# Reading a nanobody interface with acylphosphatase

The target is a bacterial acylphosphatase, a small enzyme that hydrolyzes acyl phosphates.

Target sequence: MKRAEIIVNGLVQGVGFRYYVLRHAQKLGLKGYVKNLFSGEVLTVVEGEEYKIEELFNLIKIGPPMSDVKNAFIKWFEPKNEFTKFEIRY

Starting nanobody: EVQLVESGGGVVQPGRSLRLSCAASGFTFDILSDHWVRQAPGKGLEWIGNIYNNGPTNYNPSLKSLVTISRDDSTNTLYLQMNSLRAEDTAIYYCARLVWDEPGGSSLLKYYWGKGTLVTVSS

Computed backbone of the complex, before any changes:
């Protein structure tokens, strides 16, 4: 069990990015949330197995077809076990 | 105590240039990015752009030809260069710092804001 917080910028809002992340996170059995930040980034907070989080991060770096990910950052944390599902948050 | 202090605001004529500064102090967090944001009278916040701690800059597309963001790491100072100023650029200009705030080792990203500096573009 690991926790990660992932930030991407570029053309990542208004292009279906949050739904792209939701679909992939649910498929991988990961828990957490994805949201847009005021400054134009997409934030993903995720808990689960490390290799599944790494796979999600690789998918996030690609993004959906209409996106253009310019920069990507990941930071690892101790898990809080606070999530029961993966969801989009506002 | 963490602090962001903007300076360099004032009254300028249309068409002129102005450079704003933001002095940062007291930060011990992992820093993701520094931002400039403005608020015109009676309007909401408008993001101007950022600079990530590792160097890349990004700009609001409507402003990208008019502004440049830079940072001097030796003085921990963020800059906003604005060119060809117009009356619509009249606003309070804020700097903001986005950090991983880790009290207890599990915090989320957090913005720290300066108090703002007023720029008035008027004849």

The site lies mostly on the target's β-strands, where hydrophobic I7, L43, F73 and F77 sit among polar and charged residues such as E5, N9, E41 and K75. Loops contribute F38, S39 and K80. The nanobody meets this surface with all three complementarity-determining regions (CDRs) and part of its framework. Numbering is sequential along each chain and follows no antibody scheme.

Each variant is compared with its parent, the best design so far. All structures, and all judgments of whether a mutation helps or harms binding, are computed rather than measured.

## 1. S33T

With S33T, the nanobody is expected to bind less tightly. In the parent, S33 of CDR1 only grazes target E41. Threonine keeps the hydroxyl but adds a methyl group, which may crowd this spot. The variant cannot be placed reliably on the target, so its new contacts are unknown.

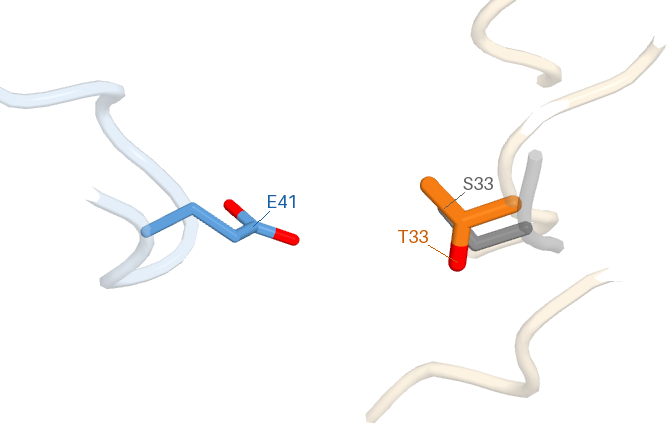
S33T beside target E41, with the old side chain in gray, the new one in orange and the target in blue. Dashes in these pictures mark polar contacts in a single prediction; some don't hold up in repeat predictions, and the text doesn't count them.

## 2. Y52H+L109I

Predicted binding with Y52H+L109I worsens. Y52 in CDR2 rests against target N9 and F73 and hydrogen-bonds to E41, while L109 in CDR3 lies against target I7 and L43. Histidine shortens the aromatic side chain, and isoleucine moves a branch closer to the backbone. No dependable model of the complex emerges, and either mutation could be responsible.

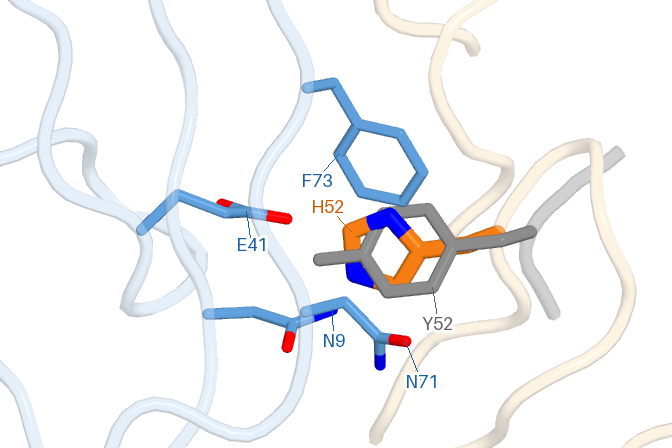
Y52H with target N9, E41, N71 and F73.

## 3. L109F

The predicted effect of L109F is weaker binding. Phenylalanine is hydrophobic, like the leucine that meets target I7 and L43, but it is larger and has a rigid ring. Its placement is uncertain, though a poor steric fit is a reasonable inference.

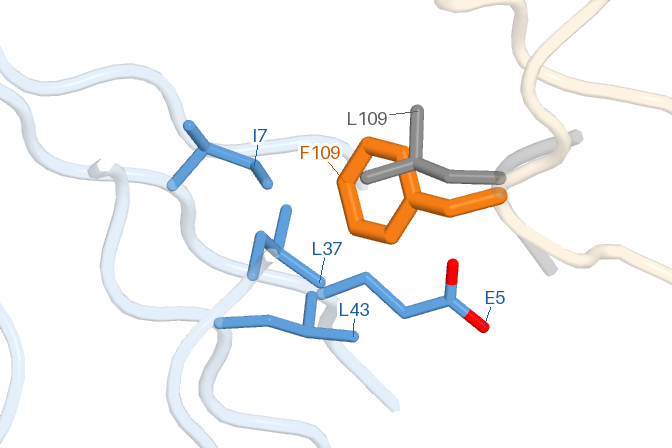
L109F with target E5, I7, L37 and L43.

## 4. W100F

With W100F, the nanobody is expected to hold the target less tightly. W100 in CDR3 lies against target K75 and F77, and a broad indole suits both a lysine's hydrocarbon stem and another ring. Phenylalanine may cover too little of this surface, although its contacts cannot be established.

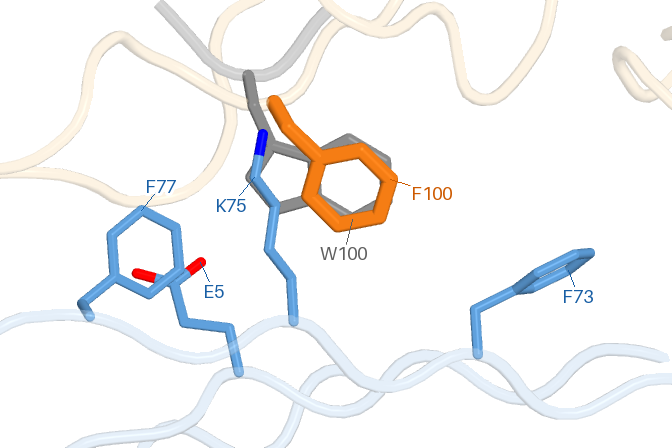
W100F with target E5, F73, K75 and F77.

## 5. Y52S

Modelled binding worsens with Y52S. Serine retains a hydroxyl but lacks the ring that meets target N9 and F73, and it is probably too short to reach E41. The bound arrangement is unresolved, so this reading rests on the parent's contacts.

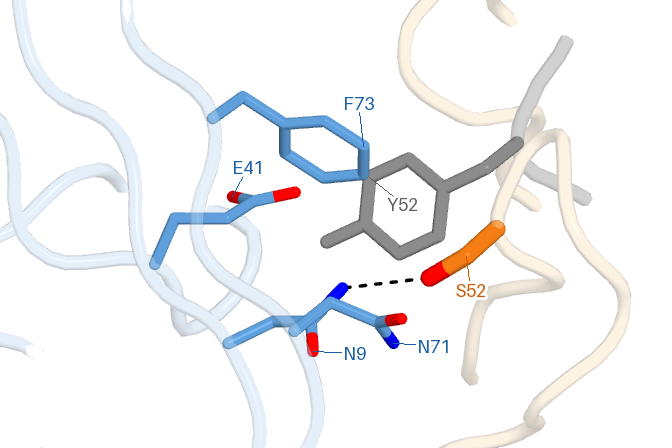
Y52S with target N9, E41, N71 and F73.

## 6. W100Y

W100Y is predicted to make binding weaker. Tyrosine offers a ring and a hydrogen-bond donor, as tryptophan does, yet it gives no trustworthy complex. Taken with W100F, this suggests that the indole's size and shape matter beside target K75 and F77.

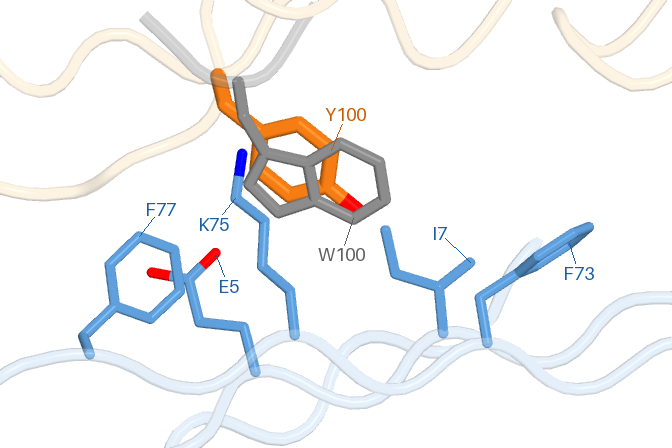
W100Y with target E5, I7, F73, K75 and F77.

## 7. Y111F

With Y111F, the nanobody is expected to bind more tightly. Y111 in CDR3 hydrogen-bonds to target S39, whereas F111 only brushes it, so the contacts alone do not explain the gain. A hydroxyl must shed water to enter an interface, and this bond may not repay that cost. Y111F is carried forward in the new parent.

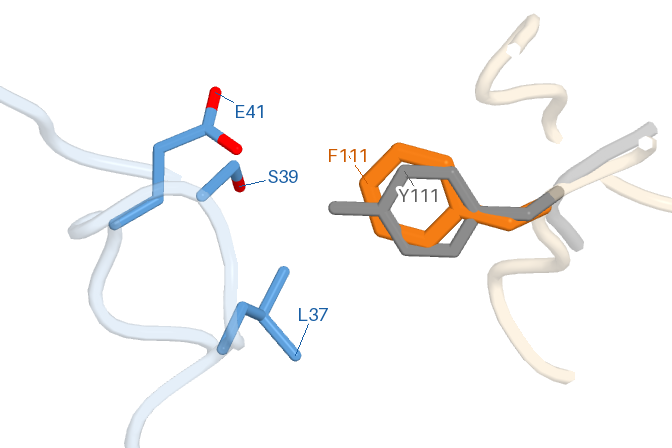
Y111F with target L37, S39 and E41.

## 8. N58E+W100N

Predicted binding with N58E+W100N worsens sharply. In this parent, N58 of CDR2 hydrogen-bonds to target N9 and K70, and nanobody W100 contacts target E5, K75 and F77. Glutamate lacks asparagine's hydrogen-bond donor, while W100N trades a broad ring for a small amide. Both are plausible losses, but the variant has no reliable structure and their effects cannot be separated.

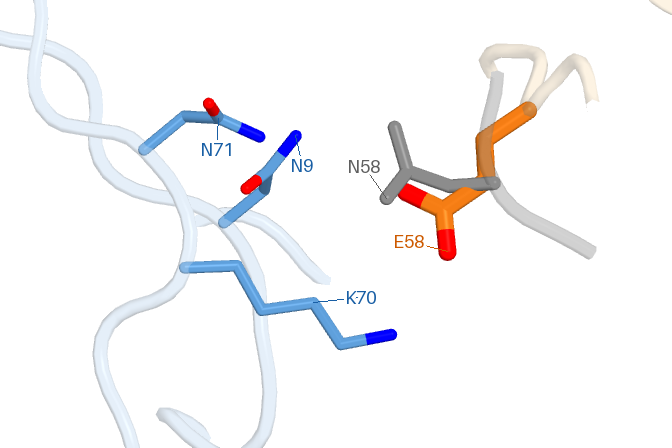
N58E with target N9, K70 and N71.

## 9. W100F+K110E

The expected effect of W100F+K110E is much weaker binding. W100F, already unfavorable alone, shrinks the ring beside target E5, K75 and F77. K110 in CDR3 has no persistent target contact in the parent, but reversing its charge could repel acidic target residues such as E5. With no clear placement and no single mutation at 110, its share remains unknown.

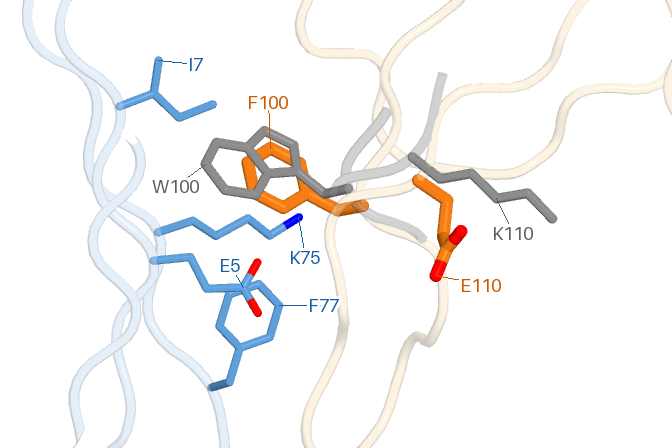
W100F+K110E with target E5, I7, K75 and F77.

## 10. S106W+L109M

With S106W+L109M, the nanobody is expected to bind far less tightly. S106 in CDR3 skims target R3, K80 and E82, a charged patch that may accommodate bulky tryptophan poorly. Methionine replaces the leucine against target I7 and L43 with a more flexible chain. The new contacts are uncertain, and neither mutation can be singled out.

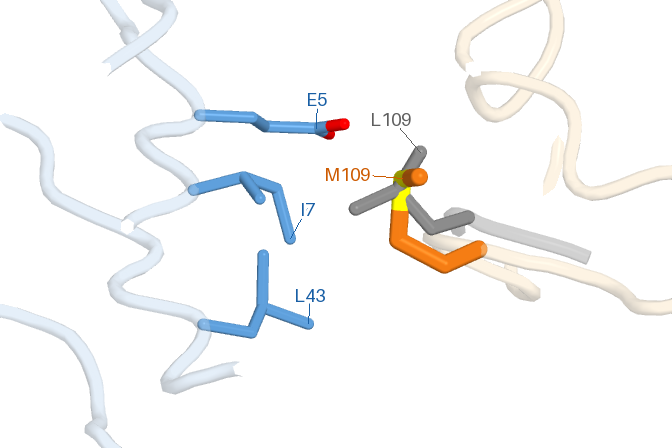
L109M with target E5, I7 and L43.

## 11. Y52S

Computed binding with Y52S, now on the Y111F parent, worsens greatly. Here the tyrosine lies against target N9, E41, N71 and F73 and still hydrogen-bonds to E41. Serine again yields no convincing complex, consistent with a need for the full side chain in both backgrounds.

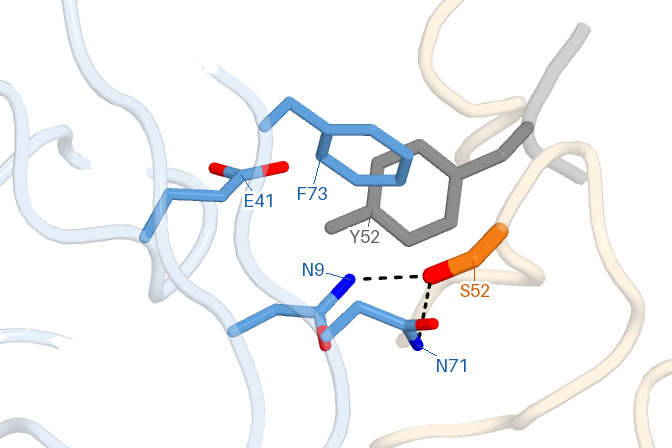
Y52S beside target N9, E41, N71 and F73.

## 12. L32F+L109V

L32F+L109V is predicted to make binding much weaker. Both nanobody leucines touch target I7, with L32 of CDR1 also meeting target F73 and L109 meeting target L43. Enlarging one and shortening the other may disturb their shared fit. The model cannot position this variant securely, and the loss could come from either change.

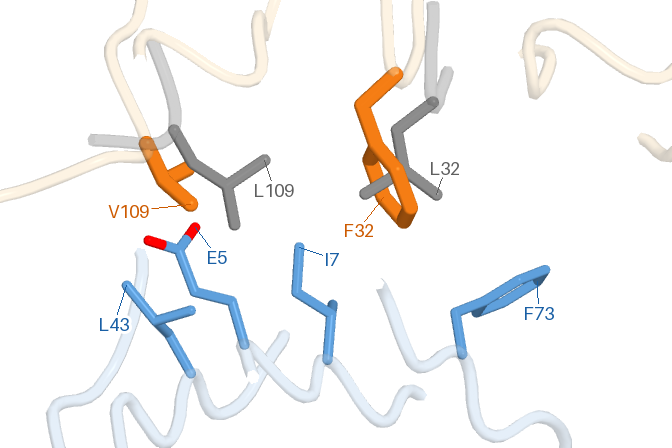
L32F+L109V with target E5, I7, L43 and F73.

## 13. Y52F

With Y52F, the nanobody is expected to bind much less tightly. Only the hydroxyl is removed, which points to the hydrogen bond with target E41, although no reliable structure confirms it. Compare Y111F, where the same substitution is favored. A charged carboxylate at an interface may need its partner more than neutral target S39 does.

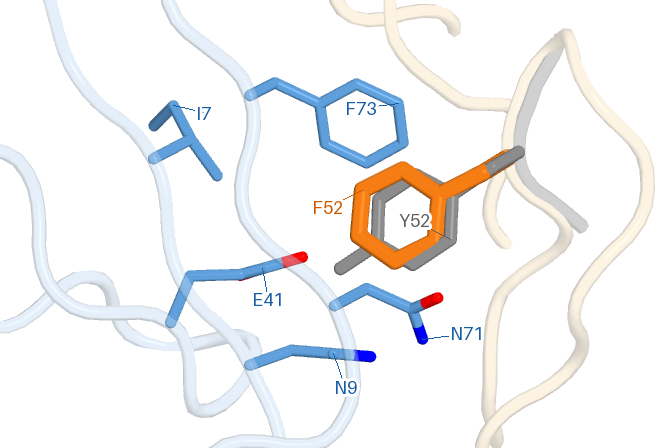
Y52F with target I7, N9, E41, N71 and F73.

## 14. Y52M

Predicted binding falls steeply with Y52M. Methionine supplies hydrophobic bulk, but neither a flat ring for target F73 nor a donor for target E41. Its contacts are undetermined, yet every replacement tried here fits the inference that tyrosine's ring holds its hydroxyl at a useful distance.

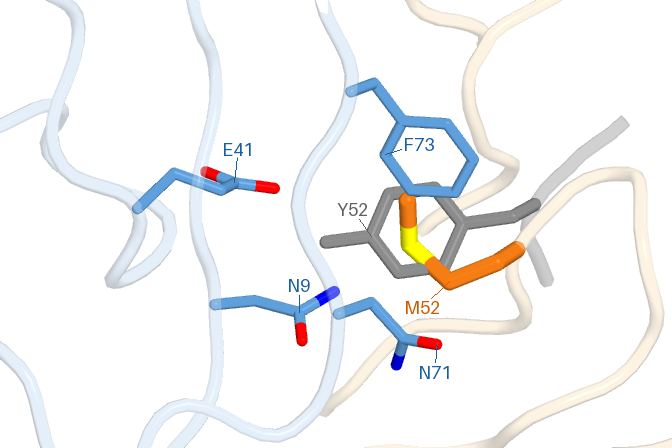
Y52M with target N9, E41, N71 and F73.

## 15. L109Q

The predicted effect of L109Q is stronger binding. Glutamine gives up leucine's contacts with target I7 and L43 and forms no lasting ones of its own. Elsewhere in CDR3, W100 gains contact with target F73, and D101 settles against target F77, though near the similarly charged target E5.

A polar residue at 109 may turn toward water and let the loop reseat, which hydrophobic replacements might not encourage. L109Q joins Y111F in the parent.

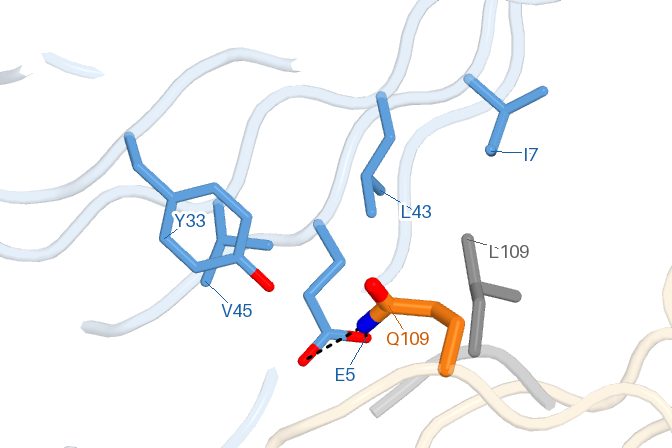
L109Q with target E5, I7, Y33, L43 and V45.

## 16. L98E+S107R

With L98E+S107R, the nanobody is expected to bind far more tightly. Both positions are in CDR3. L98 lightly touches target I7 and E41, whereas E98 puts a negative charge near E41, normally an unfavorable pairing. Neither serine nor arginine at 107 keeps a target contact.

These direct contacts do not explain the gain. Nanobody G105 acquires a backbone hydrogen bond to target K80, hinting at a change in loop shape, but neither mutation can be credited alone. Both are carried forward.

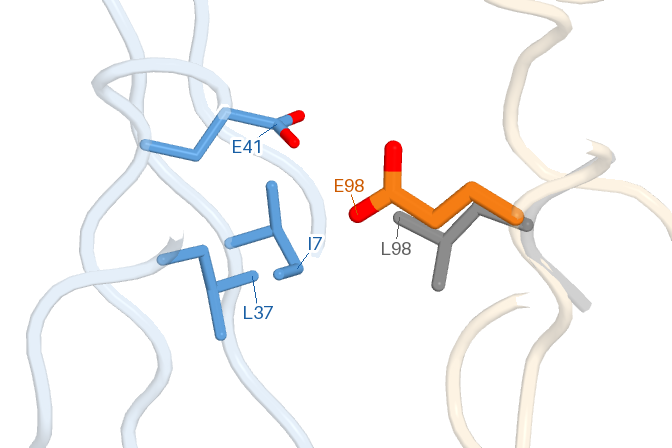
L98E with target I7, L37 and E41.

## 17. L108F

Modelled binding with L108F worsens severely. L108 in CDR3 has no consistent target contact in this parent, and the variant cannot be positioned with confidence, so contacts offer no explanation. The larger ring might disturb the loop or crowd the target. The parent is retained.

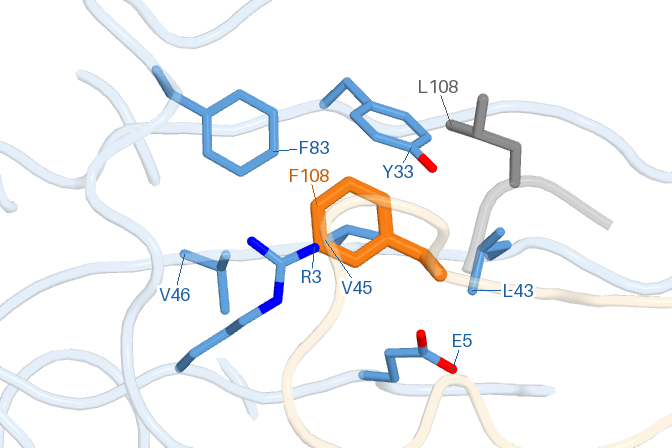
L108F laid onto the parent's pose, with target R3, E5, Y33, L43, V45, V46 and F83.

## The best design and what the target favors

The best design carries L98E+S107R+L109Q+Y111F. It is predicted to bind far better than the starting nanobody, and its interface is modelled with confidence.

Final sequence: EVQLVESGGGVVQPGRSLRLSCAASGFTFDILSDHWVRQAPGKGLEWIGNIYNNGPTNYNPSLKSLVTISRDDSTNTLYLQMNSLRAEDTAIYYCAREVWDEPGGSRLQKFYWGKGTLVTVSS

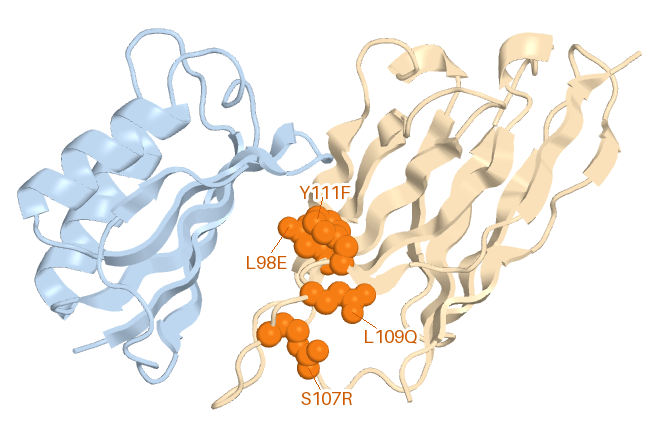
The final complex, with the target in pale blue, the nanobody in pale orange and side chains that differ from the start as orange spheres.

The predictions favor two specific aromatic residues against the target's strands. Tyrosine at nanobody position 52 meets target N9 and F73 while hydrogen-bonding to E41. Tryptophan at 100 spreads across target E5, I7, F73, I74 and K75. Beside them, nanobody L32 covers target I7 and F73. Around target F38, the final model gathers framework V37, W47 and W113 together with F111, where phenylalanine is preferred to tyrosine.

Polar partners complete the modelled interface, although no variant isolates their contributions. Nanobody D30, D101 and K110 form salt bridges with target K75, K80 and E5, respectively. Nanobody N58 hydrogen-bonds to target N9 and K70, and G105 makes its backbone hydrogen bond to target K80. Within CDR3, the predictions also favor glutamine at 109 and the pair E98 and R107, possibly through their influence on loop shape.

The predictions argue against replacing nanobody Y52, shrinking W100, or adding bulk with threonine at 33 or phenylalanine at 108 or 109. They favor a binder that covers the target's hydrophobic patches with well-fitted side chains and gives target E41 a tyrosine hydroxyl as its partner.